# Reading a minibinder interface on an ApeA N-terminal domain-containing protein

A tryptophan near the end of the target chain was the landmark of this site, lying among hydrophobic side chains just ahead of a short acidic stretch. The target was an ApeA N-terminal domain-containing protein from Actinomycetes, possibly a single domain of it, and the binder was a helical miniprotein of 65 residues. All structures and binding effects described here were computed, and none was measured.

Target sequence: MISTLILAQGAAEGYVNWVFLQAGLTPNGTWIDRWSGLRNAARALGRDDRFGLPQEHRKFFNELNAWRNYLLHGDEKARKALHEALEAQGRTDLASEIDILDSAYATSVMTRVESAFRWAEQHSGVQAPFLNGAWVALDEI

Starting binder: MKEEFLKAIKETKELSEKLGLEKLYYPFGLKSLHDFIMSDDPEEKKEVLNFVIFVRDLLEKEVSQ

Folding the sequences together gives this model.
Amino acid sequence: MISTLILAQGAAEGYVNWVFLQAGLTPNGTWIDRWSGLRNAARALGRDDRFGLPQEHRKFFNELNAWRNYLLHGDEKARKALHEALEAQGRTDLASEIDILDSAYATSVMTRVESAFRWAEQHSGVQAPFLNGAWVALDEI
Amino acid sequence: MKEEFLKAIKETKELSEKLGLEKLYYPFGLKSLHDFIMSDDPEEKKEVLNFVIFVRDLLEKEVSQ
């Protein structure tokens, strides 16, 4: 379950970096900044640039970022920041942050990653590498 | 260090598949591979390798539970 959170953040960062690279742009800023600026990469690829990052995805990425910081650092400041991010998502009254780490939450994380990737595929035209045989090339390396 | 990296990537891929996390692993693995191969700085390569190893160790712990 902890690996799901770490991999979800890594997947989201990896995909948005890939979009920027396909657009001929350097992936600058934080990984969430790159998601917020996805329209710049989409515009460089010749797409409509009027779409901003949906707030539900931004909130989800903030949640993932808070989890990653807490899991890597483990200090009280990071724990409080995680609880604030979870409360912003409507998860209140947590005695411990680990109490929400169950299969339903893991499924929710997977679903929200896929939802964000589908949105970005639609607006950038860059296919997310997890949904097809795009990884065949990686296996051949 | 390239051999060690490719081994860690393969191990992490296999462990992710056992846990049903391949959809998340593939974009993560692609980023890791790109960052490792495209860097000219051995310290950056080592940081990428160490993170993949960290993820591998996390996955191994979860597979064993």

In the starting model, the binder's second helix lay against the target's N-terminal helix and the region around that tryptophan, Trp135. Its third helix covered the target's first few residues and Leu72, while its first helix reached target Asp139. Each round made one mutation in the parent sequence, meaning the best design up to that point.

## Round 1: Glycine in place of Pro27

Glycine in place of Pro27, in the binder's second helix, was predicted to destabilize the complex. The proline ring had rested against target Ala11 and Pro129, whereas glycine only grazed Gly10, Ala11 and Gly14. Binder Leu24 also lost its contact with target Ala11.

Such small target residues probably leave a hollow that a compact ring can fill and glycine cannot. The parent sequence kept its proline.

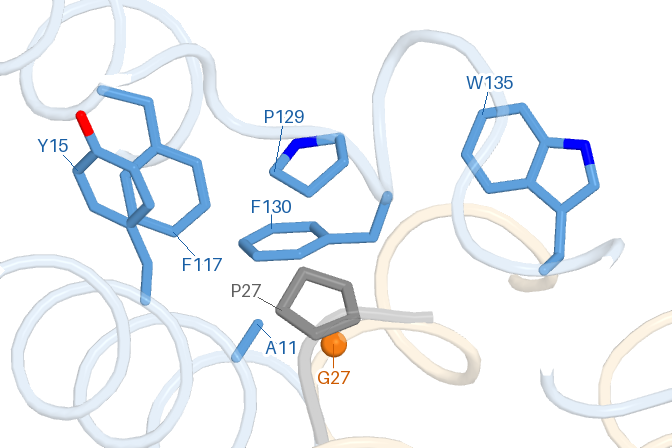
Glycine in place of binder Pro27 near target Ala11, Pro129 and Trp135, with the old side chain in gray, the new residue in orange and target residues in blue. These views use one predicted model apiece and draw its polar contacts as dashes; some don't hold up in repeat predictions, and the text doesn't count them.

## Round 2: Lysine in place of Glu62

With lysine in place of Glu62 in the third helix, the design was expected to be a far weaker binder. Glutamate had formed hydrogen bonds to the backbone of target Met1, Ile2 and Ser3, as well as to the Ser3 side chain. The lysine variant could not be placed reliably on the target.

The start of a helix exposes backbone NH groups and carries a partial positive charge. A carboxylate suits that setting, while lysine cannot accept those hydrogen bonds, which may explain the result. Glu62 stayed.

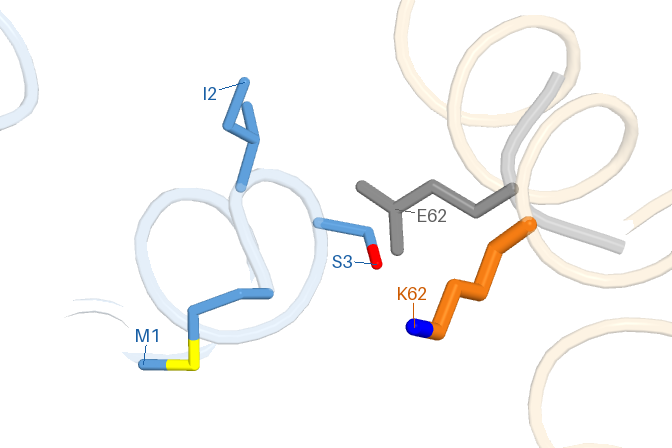
Lysine in place of binder Glu62, beside target Met1, Ile2 and Ser3.

## Round 3: Tyrosine in place of Glu62

Tyrosine in place of Glu62 was predicted to diminish binding sharply. No trustworthy bound arrangement emerged, so there were no new contacts to inspect. Tyrosine can form hydrogen bonds, but a neutral hydroxyl on a bulky ring is presumably a poor substitute for a carboxylate capping the target's N-terminal helix. The mutation was dropped.

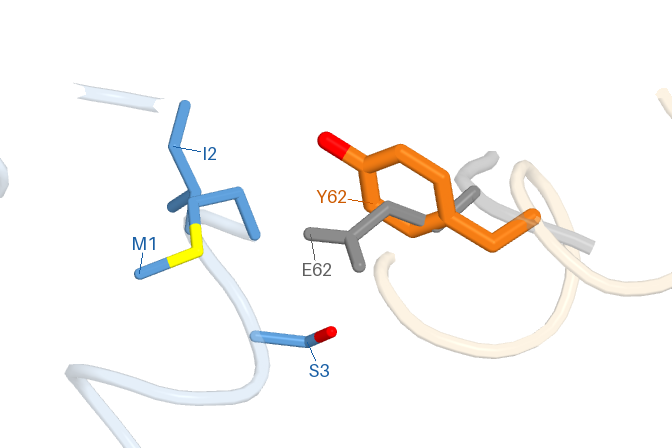
Tyrosine in place of binder Glu62, with target Met1, Ile2 and Ser3.

## Round 4: Phenylalanine in place of Gly29

For phenylalanine in place of Gly29 in the second helix, the predicted effect was negative. Glycine had only brushed target Trp135. The new ring lay against target Leu138 and Ile141, and binder Leu6 also reached Ile141.

These added contacts did not explain the decline, and they showed that touching more of the target need not improve a design. Gly29 was retained.

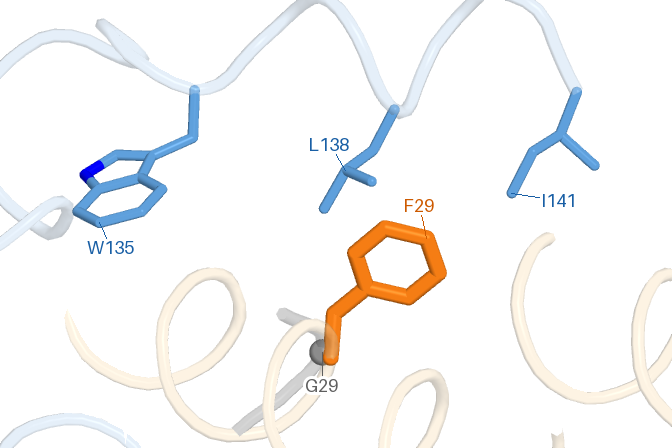
Phenylalanine in place of binder Gly29, near target Trp135, Leu138 and Ile141.

## Round 5: Arginine in place of Phe54

Arginine in place of Phe54, on the third helix, was predicted to diminish binding. Phenylalanine had packed against target Leu72, while arginine made only glancing contact with Leu71 and Leu72. Elsewhere, binder Tyr25 gained target Leu138 and binder Pro27 gained Trp135, but binder Tyr26 lost Phe130.

The target's leucines offer nothing to a charged group, and the phenyl ring probably matched their surface better. The parent sequence was unchanged.

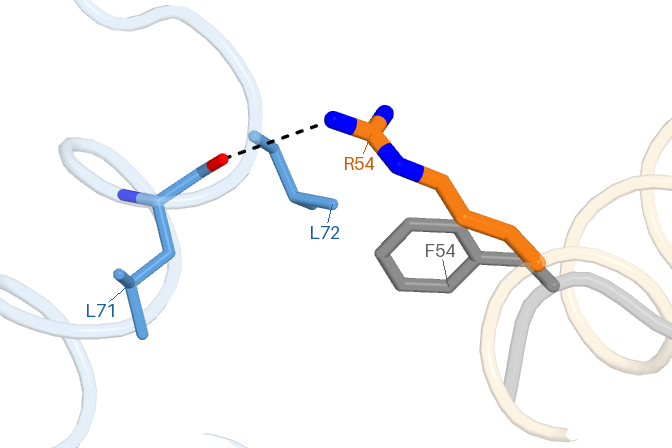
Arginine in place of binder Phe54, next to target Leu71 and Leu72.

## Round 6: Isoleucine in place of Leu58

Isoleucine in place of Leu58, also on the third helix, was predicted to stabilize the complex. It preserved leucine's contacts with target Ile2 and Ser3 and added Ile6. Moving the branch closer to the backbone may have fitted the same hydrophobic volume more neatly against the target helix.

The wider interface shifted too. Binder Pro27 gained target Gly14 and Trp135, while binder Leu24, Tyr26 and Phe28 lost target Val113, Phe130 and Leu7, respectively. Binder Glu17 came close to the similarly charged target Asp139. The Ile58 variant became the parent sequence.

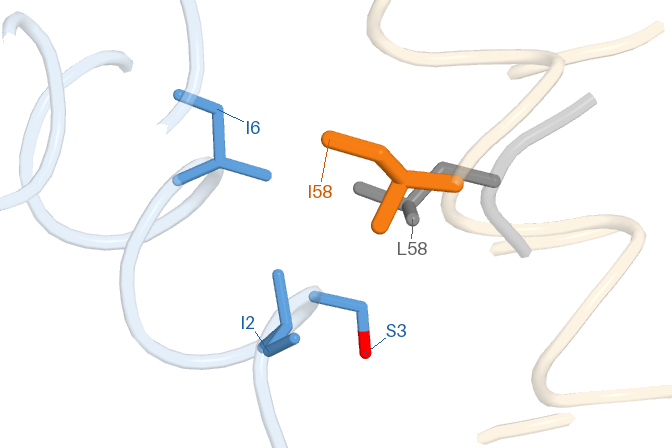
Isoleucine in place of binder Leu58, with target Ile2, Ser3 and Ile6.

## Round 7: Threonine in place of Leu24

Threonine in place of Leu24, in the second helix, had a strongly negative predicted effect. Leucine had sat in a nonpolar pocket formed by target Leu7, Ala8, Ala11, Met110 and Phe130. With threonine, the binder's position on the target became uncertain.

Threonine is shorter and carries a hydroxyl, so it would probably underfill the pocket while burying a polar group. Leu24 was kept.

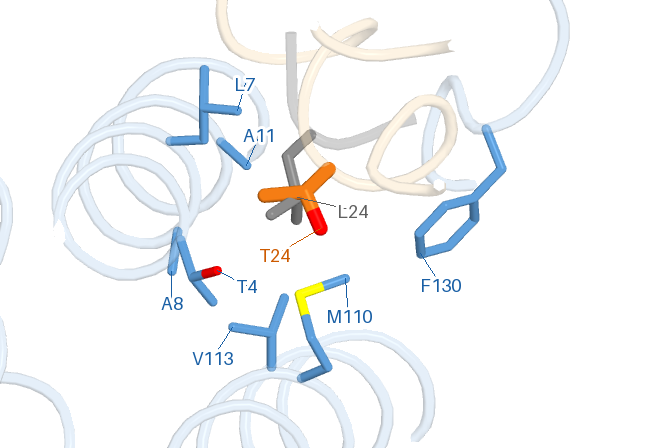
Threonine in place of binder Leu24, among target Leu7, Ala8, Ala11, Met110 and Phe130.

## Round 8: Methionine in place of Leu24

The design with methionine in place of Leu24 was expected to be a weaker binder. Methionine still contacted target Leu7, Ala8, Ala11 and Met110, but exchanged Phe130 for Thr4. Among other shifts, binder Tyr26 regained target Phe130, binder Pro27 lost Trp135, and binder Leu30 traded Leu138 for Pro129.

Hydrophobic character seemed enough to preserve the binding mode, although a flexible, unbranched chain may have fitted less snugly than leucine. The mutation was not carried forward.

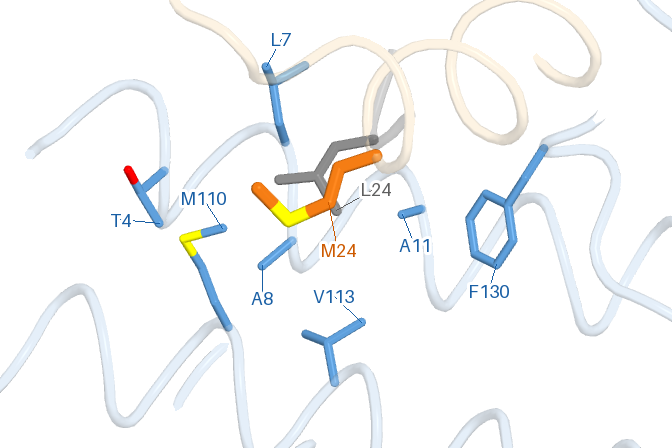
Methionine in place of binder Leu24, with target Thr4, Leu7, Ala8, Ala11, Met110 and Phe130.

## Round 9: Glutamine in place of Leu24

Glutamine in place of Leu24 was predicted to destabilize the complex severely. The model gave no dependable arrangement to compare with leucine's packing around target Leu7 and Met110. Glutamine resembles methionine in size, so the likely extra cost was stripping water from an amide in a largely nonpolar pocket. Leucine remained.

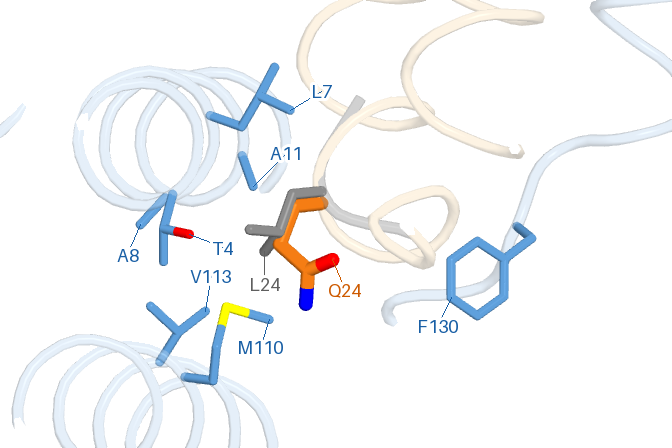
Glutamine in place of binder Leu24, near target Leu7, Ala11, Met110 and Val113.

## Round 10: Glutamine in place of Lys31

Glutamine in place of Lys31, farther along the second helix, left predicted binding about the same. Lysine had lain against target Glu13, Gly14 and Asn17 and formed a salt bridge with Glu13. Glutamine kept only Gly14 and Asn17, and binder Val55 lost target Ile6.

The salt bridge apparently contributed little overall, as often happens when water competes for both charges. With no clear gain, the parent sequence kept Lys31.

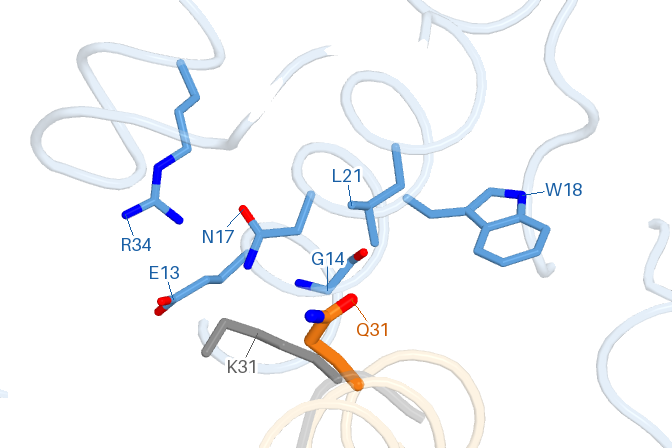
Glutamine in place of binder Lys31, beside target Glu13, Gly14 and Asn17.

## Round 11: Valine in place of Phe51

With valine in place of Phe51 on the third helix, the predicted effect was negative. In the parent sequence, the ring spanned target Ile6, Arg68 and Leu72. Valine scarcely reached Arg68, and binder Val55 lost contact with target Ile6.

Valine was probably too short to bridge these separate helical segments of the target, despite being hydrophobic. Phe51 stayed.

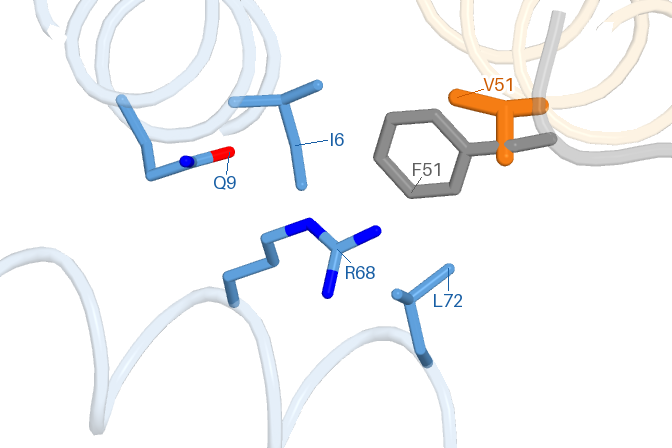
Valine in place of binder Phe51, with target Ile6, Gln9, Arg68 and Leu72.

## Round 12: Arginine in place of Leu24

Arginine in place of Leu24 was predicted to diminish binding greatly. Leucine's seat among target Leu7, Ala8, Ala11, Met110 and Phe130 gave way to a complex too uncertain to interpret. A long, charged side chain presumably conflicted with both the size and the chemistry of that pocket, and the mutation was discarded.

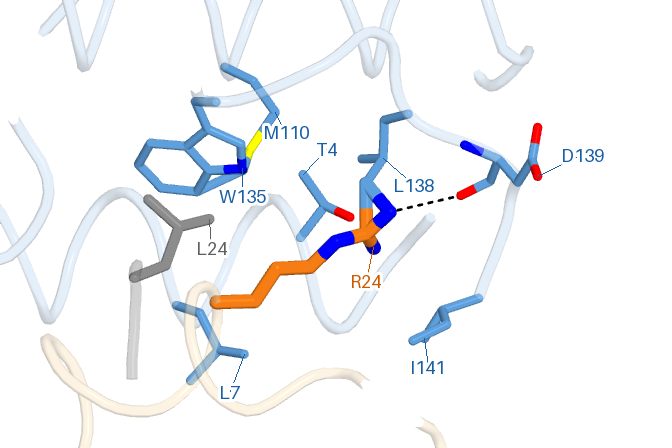
Arginine in place of binder Leu24, shown with target Thr4, Leu7, Met110, Trp135 and Asp139.

## Round 13: Arginine in place of Lys31

With arginine in place of Lys31, the design was expected to be a much weaker binder. Arginine maintained the salt bridge to target Glu13 and the packing against Glu13 and Gly14, losing only Asn17.

So small a change in contacts did not account for so large a decline. The broader guanidinium group may have fitted poorly, but in any case conserving the charge fared worse than removing it had. Lys31 was retained.

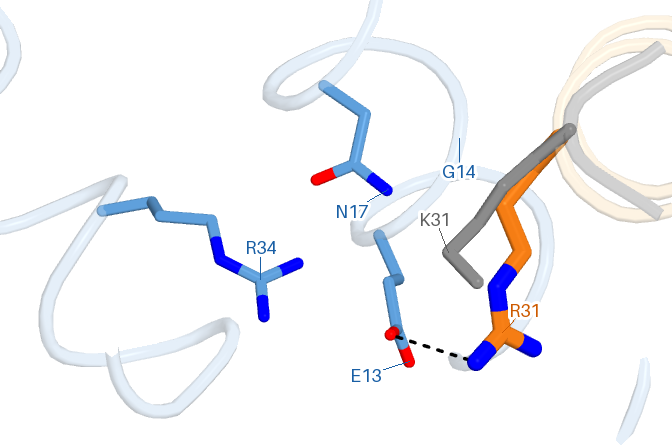
Arginine in place of binder Lys31, near target Glu13, Gly14, Asn17 and Arg34.

## Round 14: Tyrosine in place of Leu30

Tyrosine in place of Leu30, in the second helix, was predicted to boost binding. In the parent sequence, leucine touched target Trp135 and Leu138. Tyrosine held on to both and also reached Trp18, while binder Glu17 no longer sat close to target Asp139.

The longer aromatic side chain plausibly suited a patch bordered by tryptophans, whose flat rings offer broad packing surfaces. Tyr30 joined Ile58 in the parent sequence.

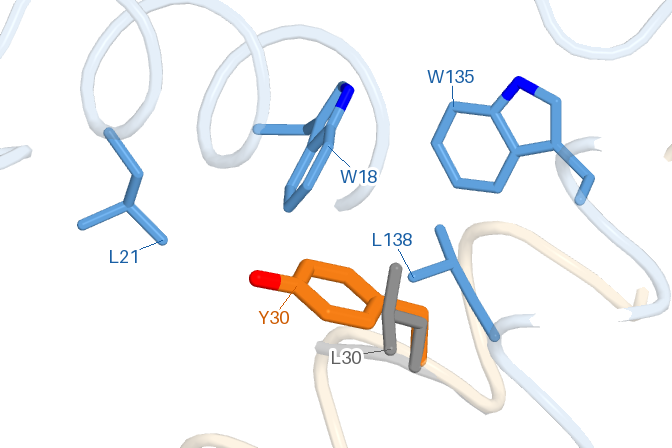
Tyrosine in place of binder Leu30, among target Trp18, Leu21, Trp135 and Leu138.

## Round 15: Lysine in place of Glu17

For lysine in place of Glu17 in the first helix, the predicted effect was positive. Glutamate had made no consistent contact with the target, whereas lysine formed a salt bridge with Asp139. Binder Lys13 gained hydrogen bonds to the backbone of target Asp139 and Ile141, and binder Tyr26 gained target Leu138. Across the interface, binder Glu62 lost its hydrogen bond to target Ile2 and its packing against Ser3.

Reversing the charge probably helped draw in the target's acidic tail. Lys17 was carried forward with Tyr30 and Ile58.

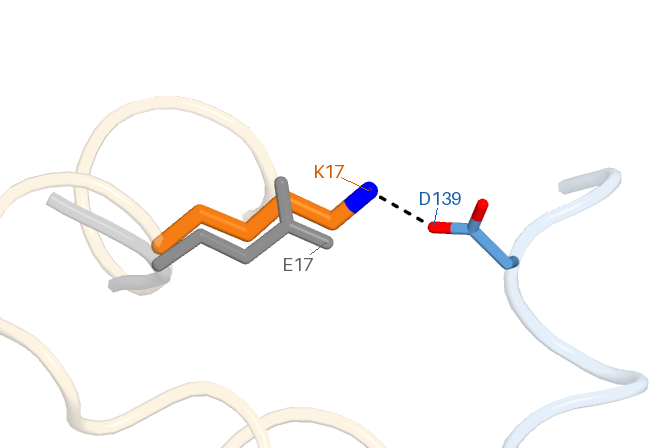
Lysine in place of binder Glu17, with target Asp139.

## Round 16: Aspartate in place of Phe54

Aspartate in place of Phe54 was predicted to destabilize the complex greatly. The ring had by now covered target Ile6, Leu71 and Leu72, of which aspartate touched only Leu72. The polar links from binder Lys13 and Lys17 to the target's tail also disappeared.

A short carboxylate likely left the hydrophobic patch partly uncovered and was itself costly to bury. The parent sequence kept Phe54.

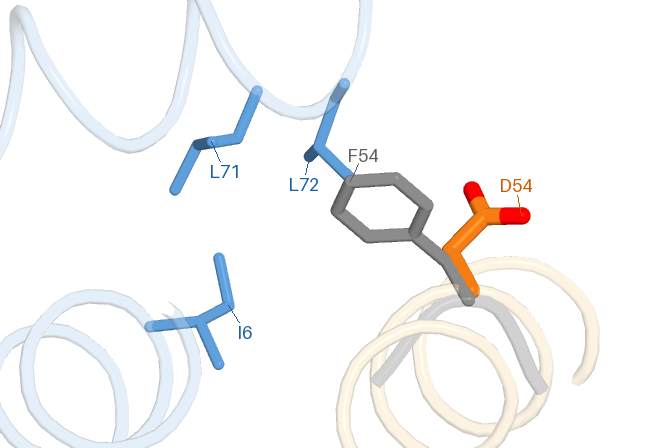
Aspartate in place of binder Phe54, beside target Ile6, Leu71 and Leu72.

## Round 17: Alanine in place of Tyr25

Alanine in place of Tyr25, in the second helix, was expected to give a far weaker binder. Both residues merely skimmed target Leu7, so direct contact did not explain it. Binder Phe28 regained target Leu7 and binder Glu62 recovered its earlier contacts, but Lys13 and Lys17 lost their polar links to the target's tail.

Tyrosine may have supported the binder's own fold, holding other side chains in position. It stayed in the parent sequence.

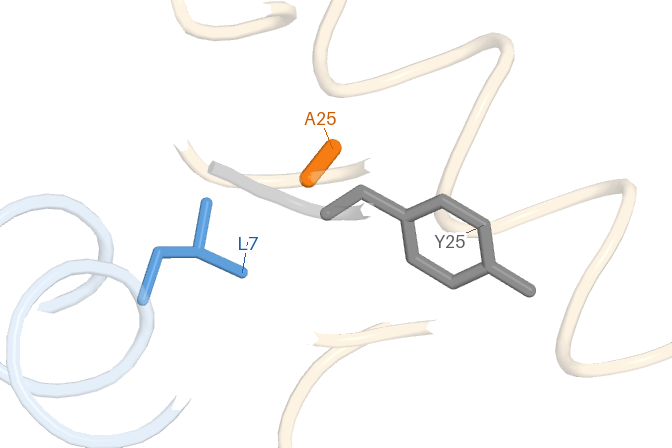
Alanine in place of binder Tyr25, near target Leu7.

## Round 18: Serine in place of Tyr26

Serine in place of Tyr26, the next residue along, was predicted to diminish binding. Tyrosine had lain against target Trp135, Val136, Leu138 and Asp139, with a hydrogen bond to Asp139. Serine retained only Trp135. Binder Glu62 recovered contacts at target Ile2 and Ser3, while binder Lys13 and Lys17 again lost their bonds to the tail.

Serine's hydroxyl probably could not compensate without the ring's reach and surface. Tyr26 was kept.

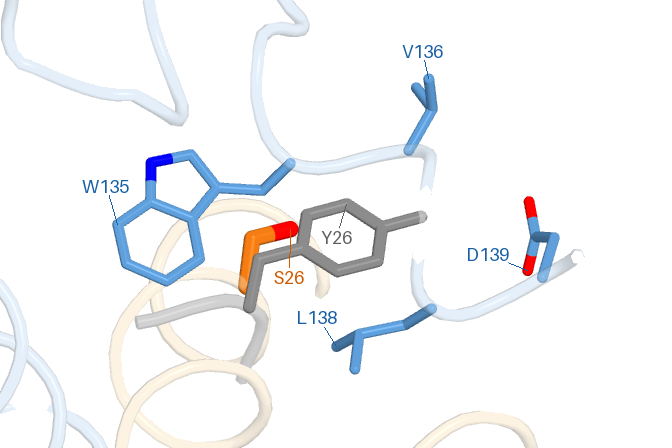
Serine in place of binder Tyr26, with target Trp135, Val136, Leu138 and Asp139.

## Round 19: Tryptophan in place of Phe54

Tryptophan in place of Phe54 had a strongly negative predicted effect. It contacted target Ile6, Leu71 and Leu72 just as phenylalanine had, so the local contacts offered no explanation. Farther away, target Asp139 lost its hydrogen bonds with binder Lys13 and Tyr26 and its salt bridge with Lys17.

The larger ring may have shifted how the binder sat, disturbing the opposite edge of the interface. The mutation was not adopted.

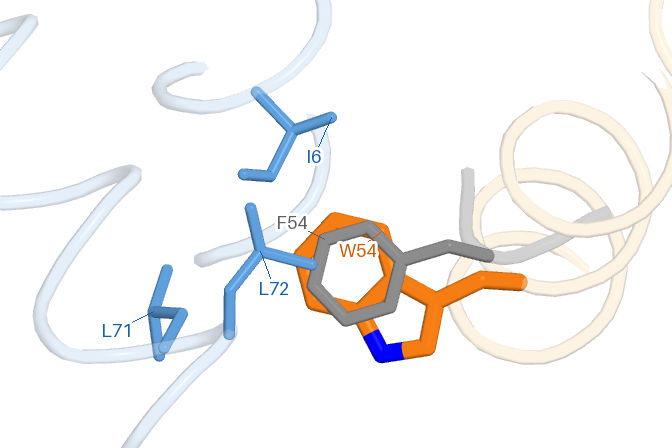
Tryptophan in place of binder Phe54, next to target Ile6, Leu71 and Leu72.

## The resulting design

The best design came from round 15 and carried lysine in place of Glu17, tyrosine in place of Leu30 and isoleucine in place of Leu58. It was expected to be a far stronger binder than the starting design, and its interface was modelled with confidence.

Final binder: MKEEFLKAIKETKELSKKLGLEKLYYPFGYKSLHDFIMSDDPEEKKEVLNFVIFVRDILEKEVSQ

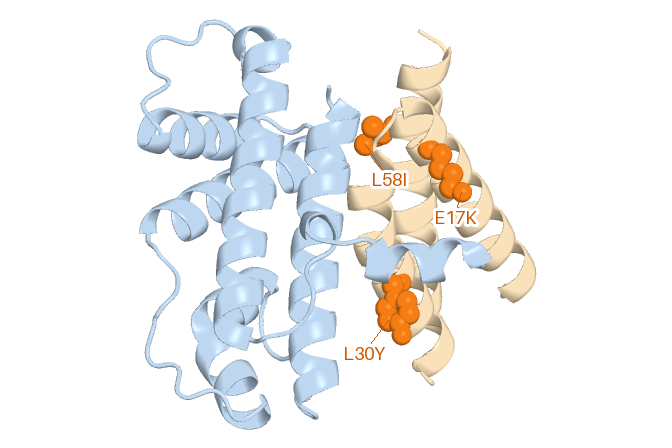
The whole final complex, with the target in pale blue, the binder in pale orange and the changed side chains Lys17, Tyr30 and Ile58 as orange spheres.

## What this target wants from a binder

The predictions favored closely fitted hydrophobic side chains along the target's N-terminal helix. On the binder, that meant leucine at 24 for the pocket around target Leu7 and Met110, proline at 27 over target Ala11, phenylalanines at 51 and 54 across target Ile6 and Leu72, and isoleucine at 58 beside target Ile2 and Ile6.

They also favored a hold on both ends of the target chain. Binder Glu62 capped the N-terminal helix, while binder Lys13, Lys17 and Tyr26 engaged the tail around target Asp139. Tyrosine at binder position 30 suited the patch near target Trp18 and Leu138. Position 31 accepted lysine or glutamine, and Tyr25 appeared worth keeping despite its minimal contact.

The predictions argued against polar or charged residues at binder position 24, charged ones at 54, loss of the carboxylate at 62, and smaller side chains at 25, 26, 27 or 51. They also disfavored phenylalanine at 29 and several seemingly conservative mutations, namely methionine at 24, arginine at 31 and tryptophan at 54, which suggested that this target is as selective about shape as about chemistry.